Editing a minibinder against a Tenascin-R fibronectin type-III domain

The starting design is a 93-residue helical minibinder that lays its third helix across the strands and adjoining loops of a fibronectin type-III domain from human Tenascin-R. All structures and binding effects here are computed, not measured.

Target: SHLHFSHVTSSSVNITWSDPSPPADRLILNYSPRDEEEEMMEVSLDATKRHAVLMGLQPATEYIVNLVAVHGTVTSEPIVGSITTGID

Starting binder: NLNRGGEYDRLMAKYPEFAERIRDLFRREFERRGVSPEDRMAITVTLRHQLVVRLKYLRAEEPEISEEERDRRLEEIYDDIERELEFRIRRLQ

Target residues are always labelled as such, and all others are the binder's. At one end of helix 3, E38 forms a salt bridge with target R34, and R40 pairs with target D35 and E37. In the middle, M41, T44, V45 and R48 surround target M40. Farther along, H49 and V53 meet target T75 and T73. From helix 2, R23 and R27 reach target E38.

1. The predicted outcome for L2N/T46I/E61L/D80N, compared with the start, is a wash. In helix 3, I46 rests on target P78, where threonine only grazed target T75. In the N-terminal loop, N2 loses most of leucine's contact with target V43. Positions 61 and 80 are off the interface. The start remains the working design.

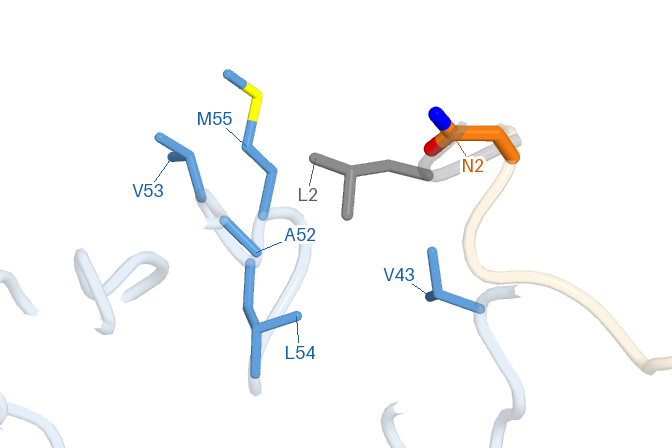
L2N near target V43 and L54, with the old side chain gray, the new one orange and target residues blue. Dashes in these pictures mark polar contacts in a single prediction; a bond that most other predictions lack is treated as absent in the text.

2. For T44I/T46Q/H49R, the modelled consequence for complex formation is a loss. I44 adds contact with target E37, and Q46 only skims the surface. R49 hydrogen-bonds to target T75 but brings its positive charge close to target R26, so repulsion may contribute. R48 also loses its hydrogen bond to the backbone of target E38. The edits are dropped.

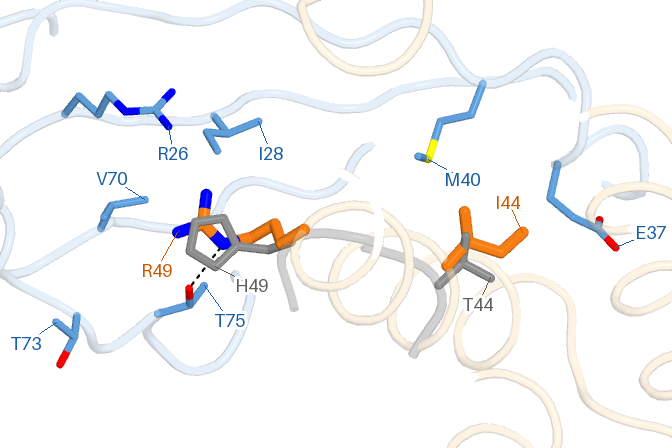
H49R and T44I with target R26, I28, E37, M40 and T75.

3. The computed binding call for T46I/H49F is a gain. Histidine at 49 leaned only on target T75, whereas phenylalanine covers target V70, T73, V74 and T75. I46 again reaches target P78, and R88 in helix 4 picks up a salt bridge with target E77. Valines, proline and threonine methyl groups offer a fairly nonpolar surface, which probably suits both new side chains. The pair shares the credit and enters the working design.

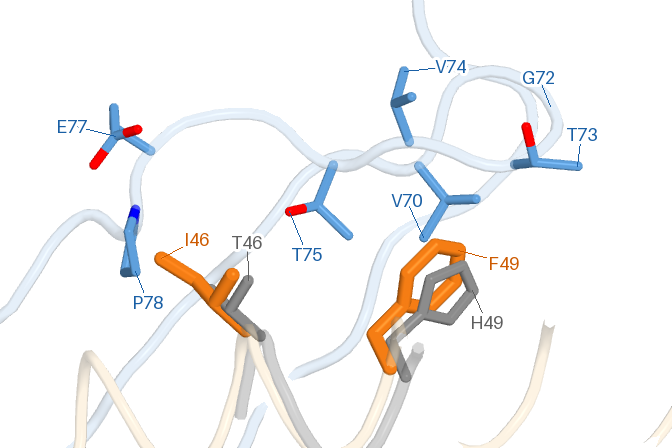
H49F and T46I with target V70, T73, V74, T75 and P78.

4. The model suggests that N3A/G5S/G6S leaves recognition of the target about the same. In the N-terminal loop, position 3 trades a backbone hydrogen bond with target E42 for contact with target M41. S6 settles against target E42, while S5 finds no lasting partner. These small exchanges may cancel, and none is kept.

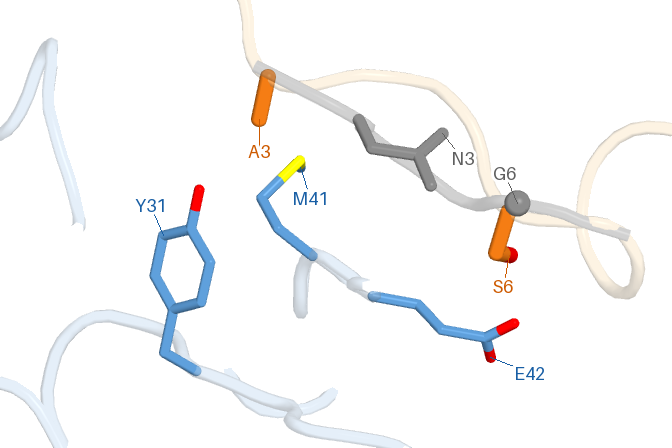
N3A and G6S near target Y31, M41 and E42, with the old binder overlaid on the new pose.

5. Against the working design, R4P/L11E/R54K is predicted to be a wash. Proline gives up arginine's contact with target M41, while positions 11 and 54, in helices 1 and 3, stay clear of the target. A salt bridge appears between E7 and target R26 as the one between R88 and target E77 disappears, perhaps an even trade. The working design stands.

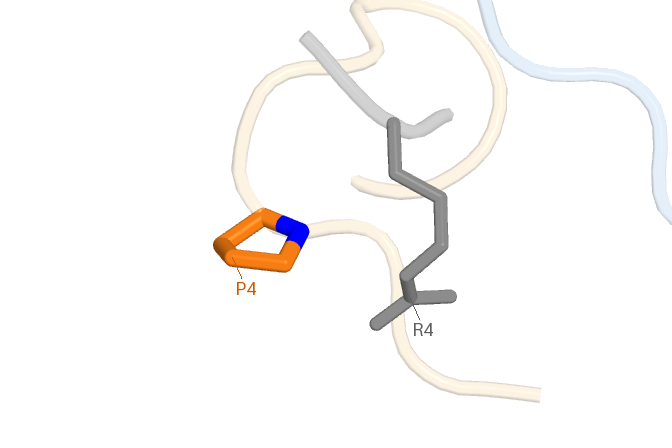
R4P, with the old binder overlaid on the new pose and no target residue close enough to draw.

6. The expected consequence of V45I/R48K/V53I is a large loss. Beforehand, V45 nestles among target N30, M40, N66 and V68, R48 hydrogen-bonds to the target backbone, and V53 touches target T73. The variant cannot be placed reliably, so there are no new contacts to read. Isoleucine may crowd a close fit, and lysine lacks arginine's reach and hydrogen-bonding geometry. Although the edits look conservative, the set is discarded.

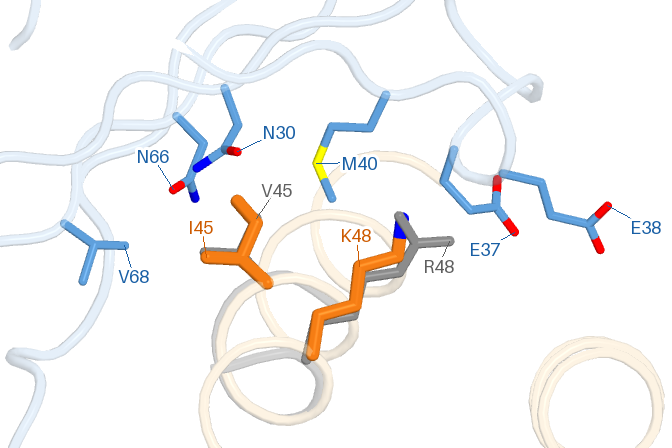
V45I and R48K with target N30, E38, M40, N66 and V68.

7. For N3P/R21S/M41R/T44I, the predicted call is a large loss. Methionine at 41 lies against target N30, Y31, E37, M40 and I64. Arginine instead hydrogen-bonds to target S32 and nearby backbone and pairs with target E37, leaving target N30, Y31 and M40. Those polar bonds may not repay the cost of partly burying a charge. P3 also loses the backbone bond to target E42, I44 moves from target M40 to E37, and position 21 stays off the interface. Nothing carries forward.

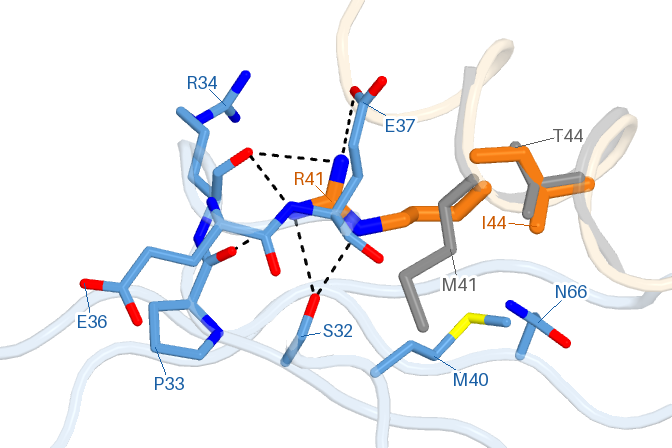
M41R and T44I with target S32, P33, R34, E37 and M40.

8. The model suggests that M41R/R88L severely hinders recognition. The edits remove both the well-packed methionine and the salt bridge to target E77, and no dependable arrangement of the complex emerges. M41R recurs from the previous round, which makes it a suspect, but its effect cannot be separated from that of R88L. Both are dropped.

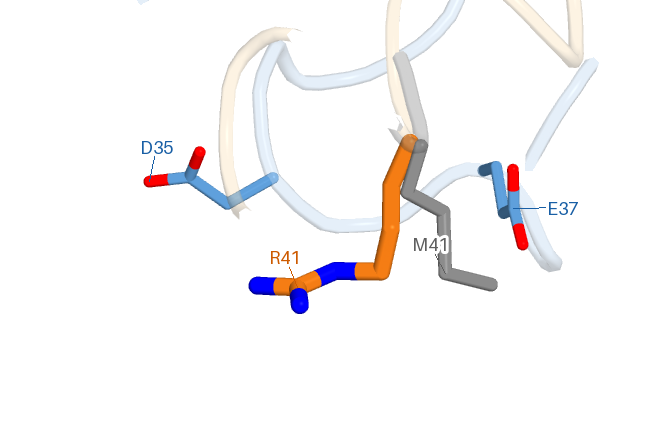
M41R near target D35 and E37, with the old binder overlaid on the new pose.

9. The computed outcome for R4P/E31R/R54K/I65M is a slight gain over the working design. Here P4 touches target M41, as arginine did. The other positions, in helix 2, helix 3 and a loop, have no stable target contact before or after. The contacts do not explain the improvement, but all four edits are kept.

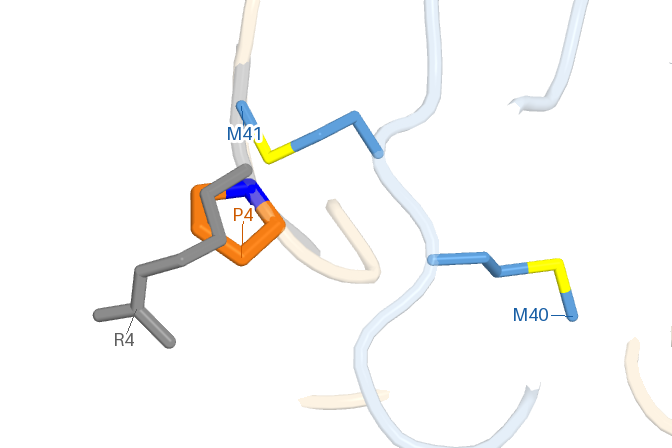
R4P beside target M40 and M41.

10. With L2R/P4F/R27M/V53N, complex formation is predicted to suffer. R2 turns a glancing contact into hydrogen bonds with target Y31 and M55, F4 stays on target M41, and N53 adds a bond to the backbone of target T73. However, M27 loses the salt bridge with target E38, and the binder's own E38 loses its bridge with target R34. Those charge pairs may be worth more than the new hydrogen bonds. The working design is unchanged.

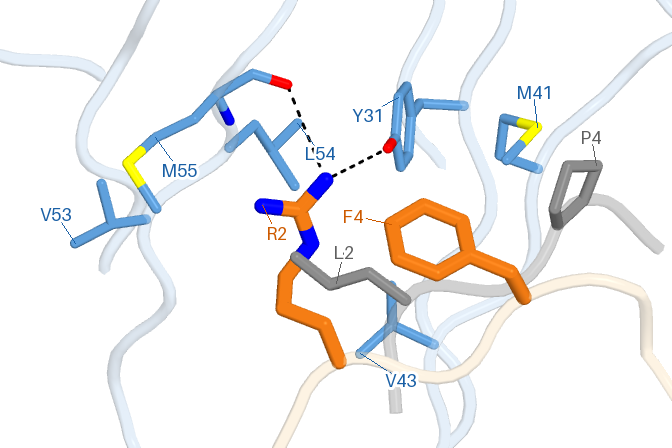
L2R and P4F near target Y31, M41 and M55, with the old binder overlaid on the new pose.

11. The modelled binding call for N3D/A42Q/V53T is a loss. D3 gives up the backbone bond with target E42 and puts an acid near that glutamate. In helix 3, Q42 keeps alanine's contact with target P78 and extends to target V80, while T53 stays on target T73. More polar side chains may suit these spots poorly, though no single cause is isolated. The set is dropped.

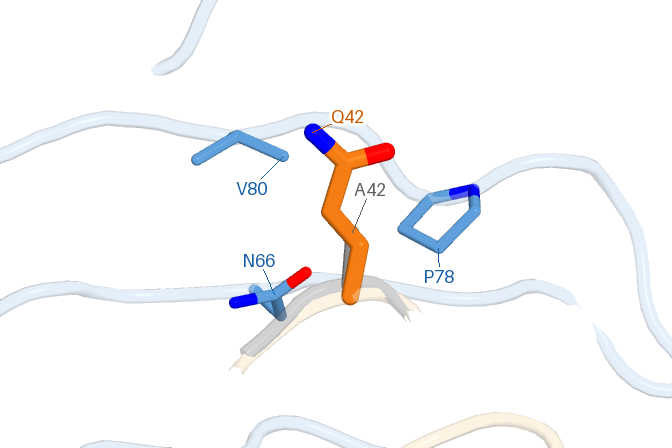
A42Q with target N66, P78 and V80.

12. The model suggests that M41R/A42S/V45I strongly impairs recognition. S42 and I45 retain their predecessors' partners. R41 again bonds to target S32 and nearby backbone while leaving target N30 and Y31, and R40 loses its bridge with target D35. The recurring result hints that this site prefers methionine's neutral, flexible packing, although M41R is never tested alone. These edits are set aside.

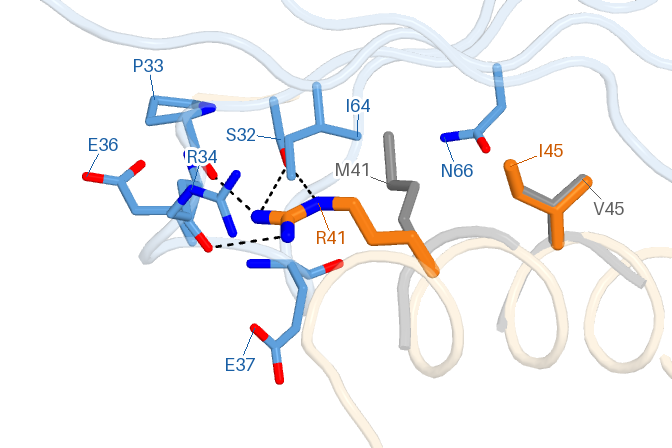
M41R and V45I with target S32, P33, R34, I64 and N66.

13. Relative to the working design, the expected outcome for K14E/K56E/F87E is a slight gain. These positions, in helices 1, 3 and 4, make no lasting contact with the target in either version. The binder becomes more negative, but no direct interaction accounts for the result. All three edits join the working design.

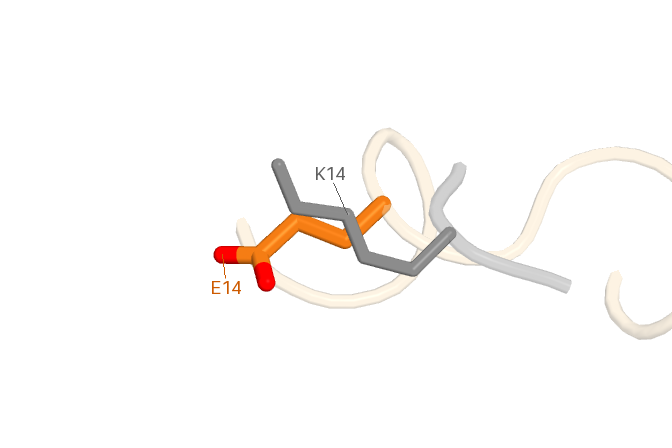
K14E, with no target residue close enough to draw.

14. The predicted consequence of P37W/T44F/F49S is a large loss. Near the start of helix 3, W37 extends proline's contact with target R34 to target D35 and I64, while F44 adds target E37. S49 abandons the patch that phenylalanine covered and meets target N30 and V68 instead. The binder shifts, and R27 parts from target E38. Added bulk at one end and lost aromatic packing at the other plausibly unseat the helix. None of this is kept.

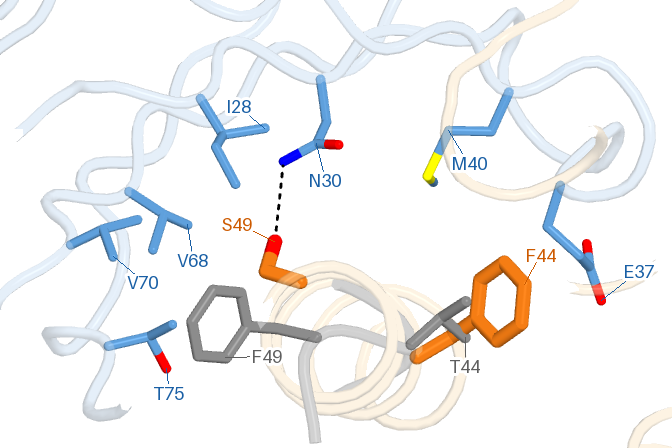
F49S and T44F with target I28, N30, M40, V68, V70 and T75.

15. The computed call for P37Q/V53S is a large loss. Q37 adds hydrogen bonds to target S32 and the backbone of target P33 and D35, while S53 lets go of target T73. Again the binder moves and R27 loses its salt bridge. Proline and valine may help hold the helix in register from opposite ends of its contact surface. The working design stays as it is.

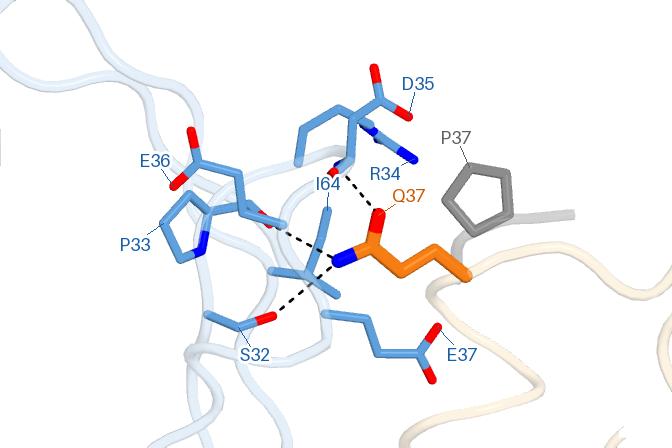
P37Q with target S32, P33, R34, D35 and I64.

The best design overall is the one from round 13, carrying R4P/K14E/E31R/T46I/H49F/R54K/K56E/I65M/F87E. It is predicted to bind far better than the start, with a confidently modelled interface.

Final binder: NLNPGGEYDRLMAEYPEFAERIRDLFRREFRRRGVSPEDRMAITVILRFQLVVKLEYLRAEEPEMSEEERDRRLEEIYDDIERELEERIRRLQ

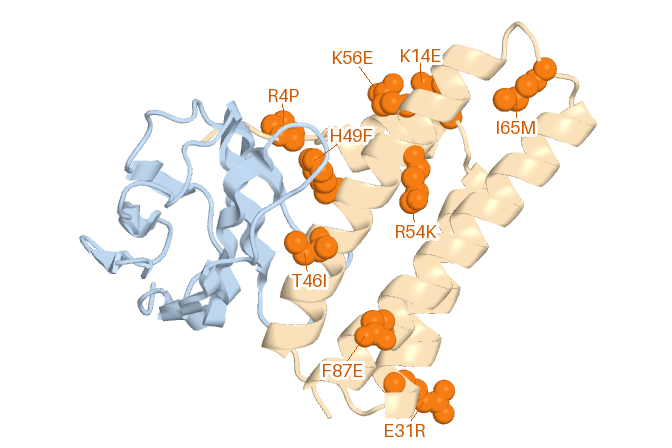
The final complex, with the target pale blue, the binder pale orange and side chains that differ from the start as orange spheres.

For this target, the predictions favor a helix with a closely fitting nonpolar face: M41, T44 and V45 around target M40, I46 on target P78, F49 over target I28, V70 and T73 to T75, and V53 on target T73. The clearest modelled gain comes from I46 and F49 together. Complementary charges frame that face, with R27 and R40 at the target's acidic loop, E38 at target R34, E7 at target R26 and R88 at target E77. R48 holds the target backbone, and compact P37 sits against target R34.

The predictions disfavor sets that put arginine at 41 or 49, shrink 49, enlarge 37, 44 or 45, or make 53 polar, though each warning rests on combined edits. The N-terminal loop and positions away from the interface appear more forgiving. Avoid trading nonpolar packing or existing salt bridges for extra hydrogen bonds along helix 3, since variants that do so are repeatedly predicted to bind less well.